The surface this nanobody covers on an mRNA interferase from Brevundimonas is made of helices, neighbouring strands and short stretches of loop, with both hydrophobic and polar side chains on show.

Target sequence: MVQRGEIWWIKLDPTVGHKIRKTRPCVIVSPDAMNRSGASIIVPLTGGGAHRRFRVPASVQDKPGSAAVDQVRTVDHTRLGRRIGEADPRLLREVLAVLREMFED

Starting nanobody: QVQLQESGGGLVQPGGSLRLSCIASGRTSSILFIGWFRQVPGKERTFVSGILWINDSSYYVNSVKGRFTISRDRAKNTVYLQMNSLKPEDTAVYYCAALDASTLKNYWGQGTQVTVSS

Predicted starting complex, target first:
Amino acid sequence: MVQRGEIWWIKLDPTVGHKIRKTRPCVIVSPDAMNRSGASIIVPLTGGGAHRRFRVPASVQDKPGSAAVDQVRTVDHTRLGRRIGEADPRLLREVLAVLREMFED
Amino acid sequence: QVQLQESGGGLVQPGGSLRLSCIASGRTSSILFIGWFRQVPGKERTFVSGILWINDSSYYVNSVKGRFTISRDRAKNTVYLQMNSLKPEDTAVYYCAALDASTLKNYWGQGTQVTVSS
Repeated sequence: MVQRGEIWWIKLDPTVGHKIRKTRPCVIVSPDAMNRSGASIIVPLTGGGAHRRFRVPASVQDKPGSAAVDQVRTVDHTRLGRRIGEADPRLLREVLAVLREMFED
Repeated sequence: QVQLQESGGGLVQPGGSLRLSCIASGRTSSILFIGWFRQVPGKERTFVSGILWINDSSYYVNSVKGRFTISRDRAKNTVYLQMNSLKPEDTAVYYCAALDASTLKNYWGQGTQVTVSS
């Protein structure tokens, strides 16, 4: 049962210019109606880059990092690994606010 | 509110094709995602294919990969689902849904019936 606000390990395809697939912690941002259908929209958590536009400072397993909202994507639930936990409600609200900001302009 | 209108459903023989359209109107500036879902009577809606508005990445469930293609026309705020090599198990009411980034709710069209039978 994948729910919005949960953090999961997810296997990600390489972005343009990257050669290696990577498993990363990701926040589920899609509504539960979509999550029940076997796919989710996710935002990866990374170890750095909090200063970049569309990044939200976040703690990942008690270490500093950021939510890379600019890397939002849809994934199939076969790419989900183990559940890590739930995002802090403040983090989830900030990630969602940045998602809204990205559609401005 | 975003408003969605589906069209293009119908009756078709196995192996045939249909093209569904989903026209988005109203408050469309904050759409994050438009997807196609389908529902058979007595079962829950299931995801078929979707497209992220911000980066045009598309996604398909395994049962339709290679047969269905999602695309959009940005100028017309329209998303298409080209359905080829249709099978009886594709018979369903097809809904488009928009995920609105500002409310984070799905908004649904009223659906279009697709029937695949010999």

Residues are numbered sequentially along each chain, not by an antibody scheme. Every structure and binding outcome here comes from a computer prediction, not an experiment.

At the start, the binder's CDR1 touches target Met34, Ile41 and Phe103. CDR2 runs along the strand around target Thr74 and reaches the helix bearing Phe103, while CDR3 meets target Pro31, Leu96 and Arg100. Each mutant carries one substitution in the binder and is compared with the template, the best design so far.

What does N55G do in CDR2? Predicted binding is reduced. Binder Asn55 hydrogen-bonds to the backbone of target Val72, whereas the glycine mutant cannot be placed on the target with confidence. Losing that bond and loosening the loop are both plausible causes.

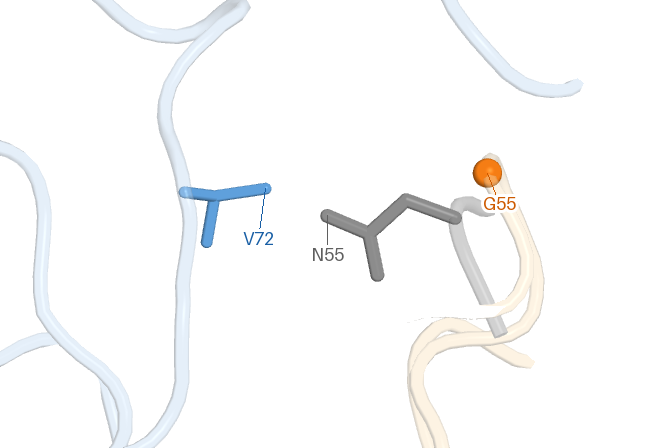
N55G beside target Val72, with the old side chain in gray, the new one in orange and target residues in blue. Here and below, any dashes link polar atoms that lie close in one sampled model; the text counts only contacts that most of the models share.

How does L99M fare in CDR3? Predicted binding is unchanged. Like leucine, methionine rests on target Pro31, and it also reaches Ser30. One flexible hydrophobic side chain seems to stand in for the other, and the template keeps Leu99.

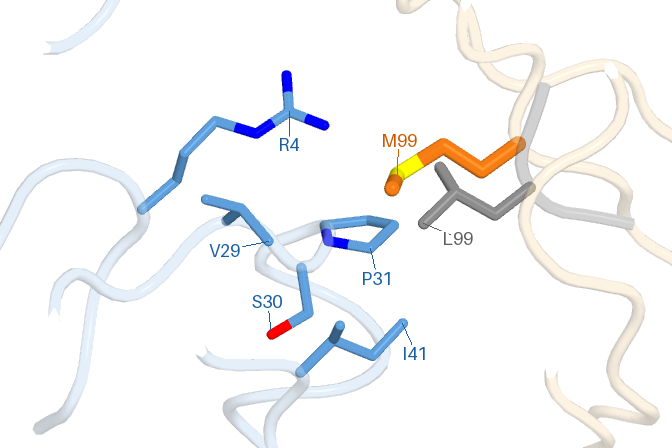
L99M with target Arg4, Val29, Ser30, Pro31 and Ile41.

What happens with S102R, further along CDR3? The mutant leaves predicted binding unchanged. Serine and arginine both lie against target Arg100, so the longer, charged side chain finds no new partner.

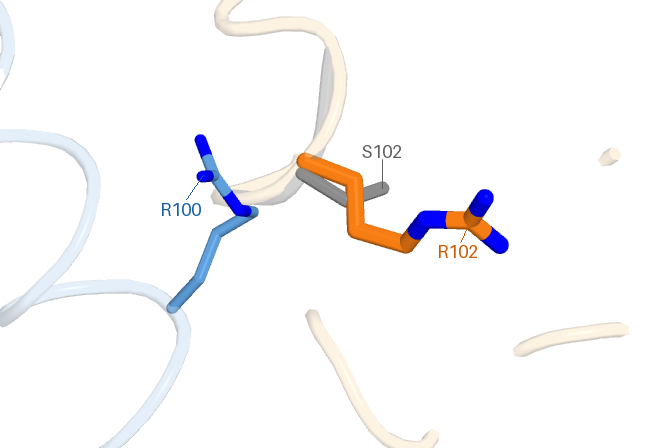
S102R next to target Arg100.

What is the effect of A101L, one position earlier? Predicted binding is improved, and this mutant becomes the template. Binder Ala101 touches target Arg100 and Phe103. Leucine keeps both, adds target Leu99 and makes a backbone hydrogen bond with Arg100. The larger hydrophobic side chain probably fills the space against this helix more completely, though contacts shift elsewhere too.

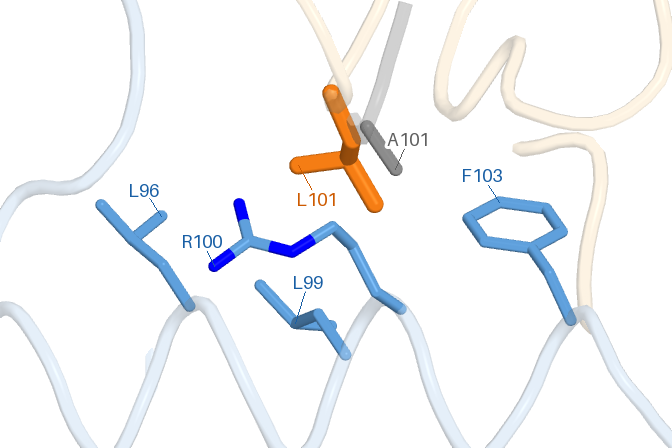
A101L with target Leu96, Leu99, Arg100 and Phe103.

How does F33H behave in CDR1? Predicted binding stays about the same. Histidine sits against target Met34 and Ile41 just as phenylalanine does, suggesting that a smaller, more polar ring can do the same job. Contacts come and go elsewhere, and Phe33 stays.

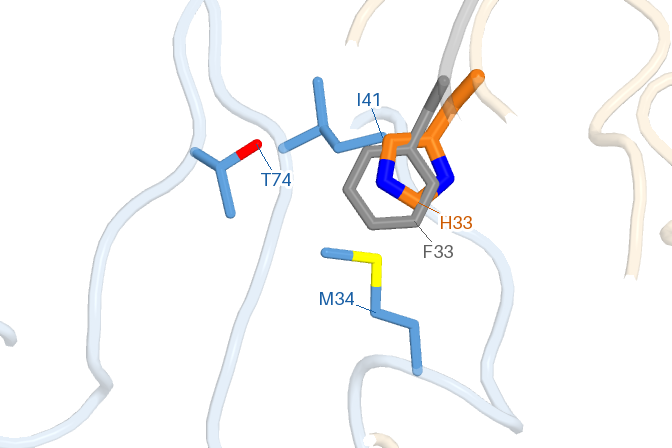
F33H with target Met34, Ile41 and Thr74.

What comes of W53S in CDR2? Predicted binding is greatly improved, and the template now carries A101L/W53S. Binder Trp53 leans on target Phe103, which serine hardly reaches, so the local contact does not explain the gain. Elsewhere, binder Asn106 gains contact with target Ala33 and a hydrogen bond to the Met34 backbone, and binder Tyr59 meets target Arg73. Removing the bulky ring may let the whole nanobody settle differently.

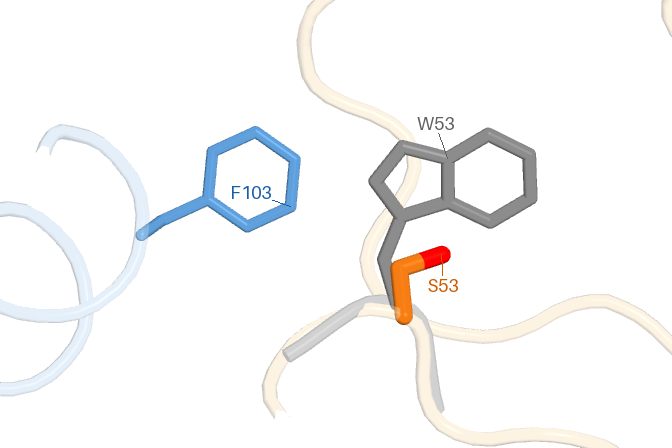
W53S beside target Phe103.

What does N106M do in CDR3? It gives improved predicted binding and joins the template. Binder Asn106 lies on target Ala33 and Met34 and hydrogen-bonds to the Met34 backbone. Methionine gives up the bond but keeps both neighbours, whose nonpolar side chains probably suit it better than they suit an amide.

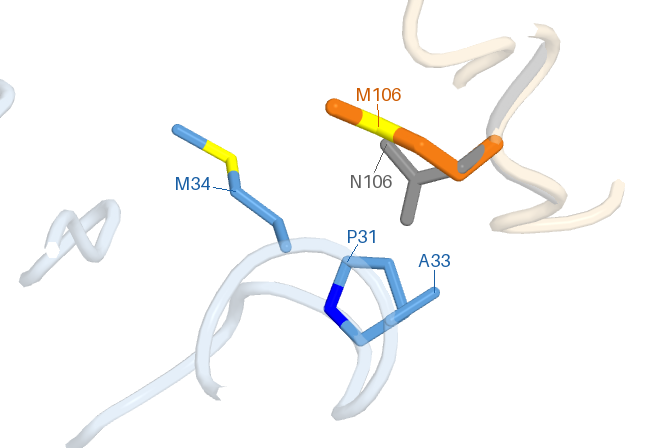
N106M with target Pro31, Ala33 and Met34.

How does Y59T fare in CDR2? Predicted binding is unchanged. Binder Tyr59 covers target Arg73 and Thr74. Threonine loses Arg73 but still touches Thr74 and hydrogen-bonds to its backbone, apparently an even trade.

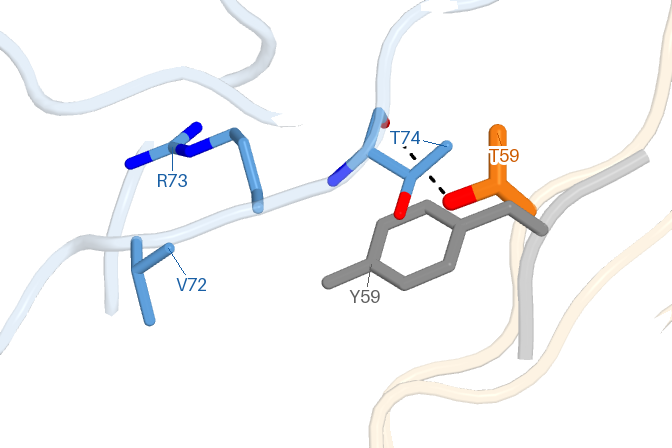
Y59T with target Val72, Arg73 and Thr74.

And Y59P, at the same position? Here too, predicted binding holds level. Proline touches only target Thr74, which binder Phe47 now also meets. Since proline has no side-chain hydrogen bond to offer, neither such a bond nor an aromatic ring seems necessary here.

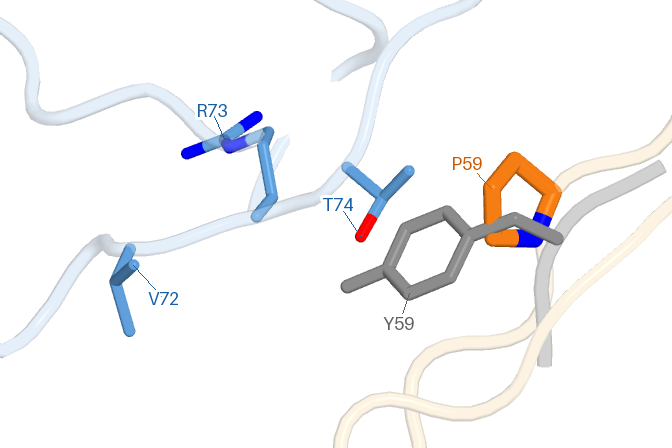
Y59P with target Val72, Arg73 and Thr74.

What follows from L104F in CDR3? The substitution leaves predicted binding unchanged. Binder Leu104 touches target Leu96, and phenylalanine extends this to Arg4, Ser30 and Pro31. Binder Lys65 also gains a salt bridge to target Asp13, while binder Phe33 loses target Ile41. The broader contact brings no net advantage, and Leu104 stays.

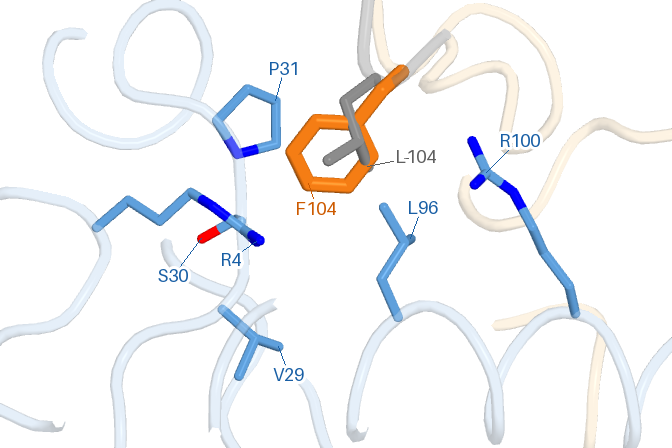
L104F with target Arg4, Val29, Ser30, Pro31, Leu96 and Arg100.

What does Y59D do in CDR2? Predicted binding is essentially unchanged. In place of tyrosine's contacts with target Arg73 and Thr74, aspartate touches Val75, hydrogen-bonds to the Asp76 backbone and forms a salt bridge with Arg79. The cost of taking a charged group out of water may offset these bonds. The template keeps Tyr59.

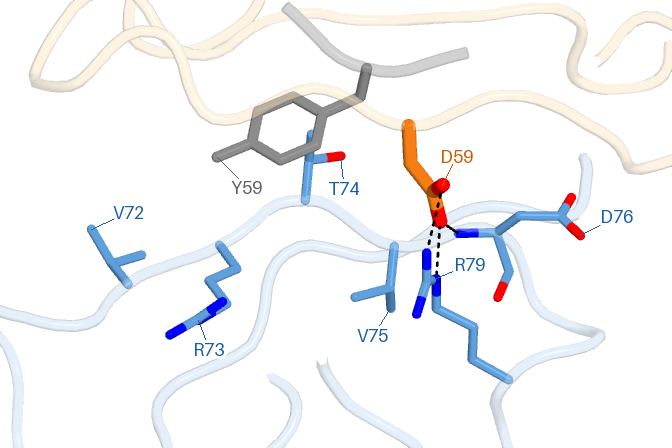
Y59D with target Val72, Arg73, Thr74, Val75, Asp76 and Arg79.

How does L101Y perform in CDR3? This mutant shows reduced predicted binding, so Leu101 stays. Tyrosine still touches target Arg100 and Phe103 and gains a hydrogen bond to Glu104, but it loses target Leu99 and the backbone bond with Arg100. Taken with alanine, this suggests that leucine has the size and shape to reach target Leu99, which both alternatives miss.

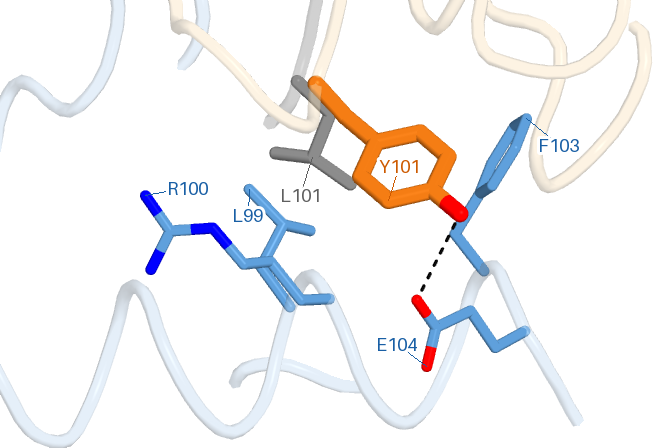
L101Y with target Leu99, Arg100, Phe103 and Glu104.

What about L99Y, also in CDR3? Predicted binding remains unchanged. Binder Leu99 rests on target Pro31, while tyrosine adds Ser30 and Ile41 and hydrogen-bonds to Arg4 and the Val29 backbone. The contacts do not explain why these additions bring no gain, and the substitution is not kept.

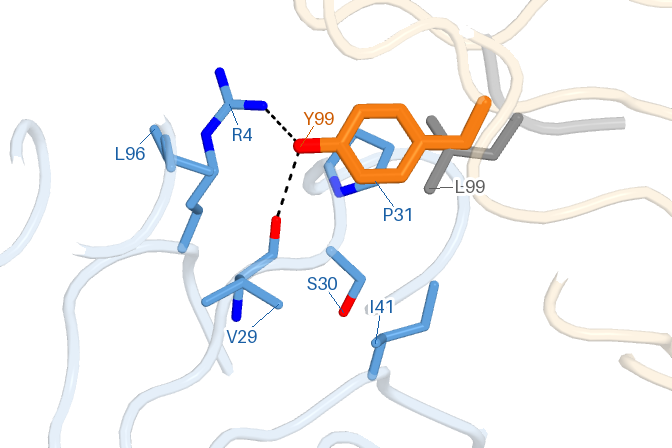
L99Y with target Arg4, Val29, Ser30, Pro31, Ile41 and Leu96.

What is the result of M106D in CDR3? Predicted binding is reduced, and the template retains Met106. Methionine lies against target Ala33 and Met34, whereas aspartate only grazes Pro31 and Ala33. A short, charged side chain is probably a poor match for this nonpolar patch, consistent with methionine also outperforming asparagine.

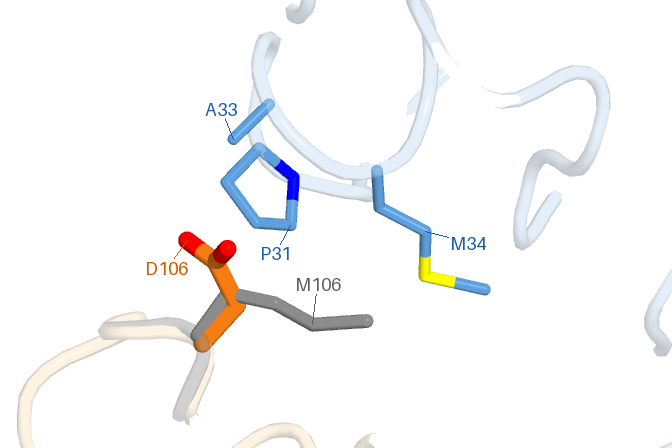
M106D with target Pro31, Ala33 and Met34.

How does S102E fare in CDR3? It leaves predicted binding where it was. In this template, binder Ser102 only brushes target Arg100, and glutamate does the same, forming no salt bridge despite its opposite charge.

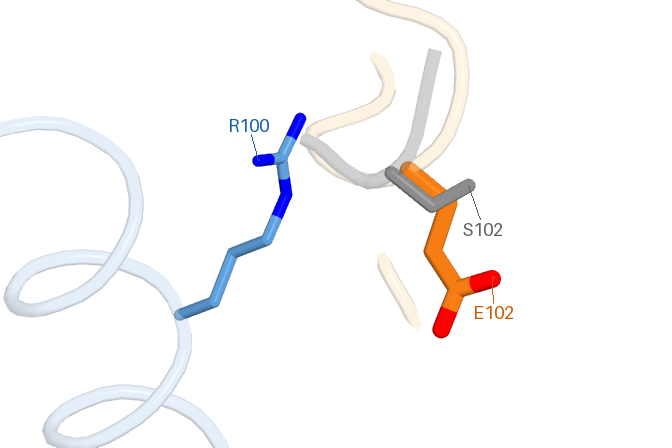
S102E next to target Arg100.

And what does S102R do in the current template? Once more, predicted binding is unchanged. Arginine, like serine, makes scant contact with target Arg100. With neither charge making a difference, binder position 102 appears to lie at the fringe of the interface.

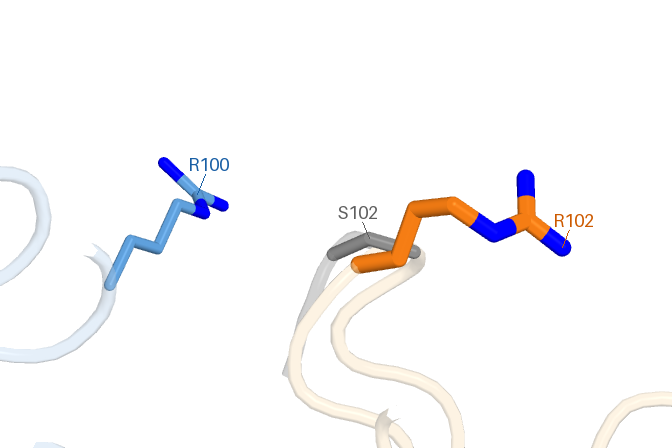
S102R in the later template, beside target Arg100.

The best design overall carries W53S/A101L/N106M. Its predicted binding is greatly improved over the start, and its interface is modelled with confidence.

Final nanobody: QVQLQESGGGLVQPGGSLRLSCIASGRTSSILFIGWFRQVPGKERTFVSGILSINDSSYYVNSVKGRFTISRDRAKNTVYLQMNSLKPEDTAVYYCAALDLSTLKMYWGQGTQVTVSS

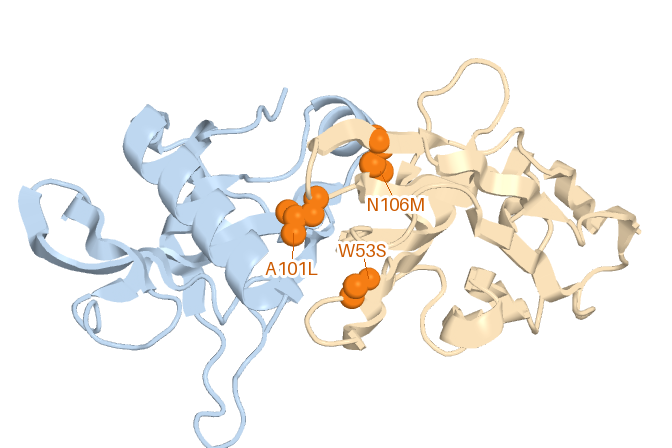
The whole final complex, with the target in pale blue, the binder in pale orange and the side chains that differ from the start as orange spheres.

For this target, the predictions favor well-fitted hydrophobic side chains on two helical patches. Binder position 101 does best with leucine against target Leu99, Arg100 and Phe103, and position 106 with methionine against target Ala33 and Met34. They also favor a small serine at binder position 53 and keeping asparagine at 55, although that residue's starting hydrogen bond is not evident in the final model.

Supporting contacts come from binder Phe33 on target Met34 and Ile41, Leu52 on target Ile41, Val72 and Arg73, and Ile54 on target Leu99, Met102 and Phe103. Framework Phe37 and Phe47 meet the target around Ser37. Of these, only position 33 is varied, and it accepts histidine.

Binder positions 59, 99, 102 and 104 tolerate the substitutions tried, but extra contacts, hydrogen bonds or charges there bring no predicted gain. The choices the predictions disfavor are tryptophan at binder position 53, glycine at 55, alanine or tyrosine at 101, and asparagine or aspartate at 106.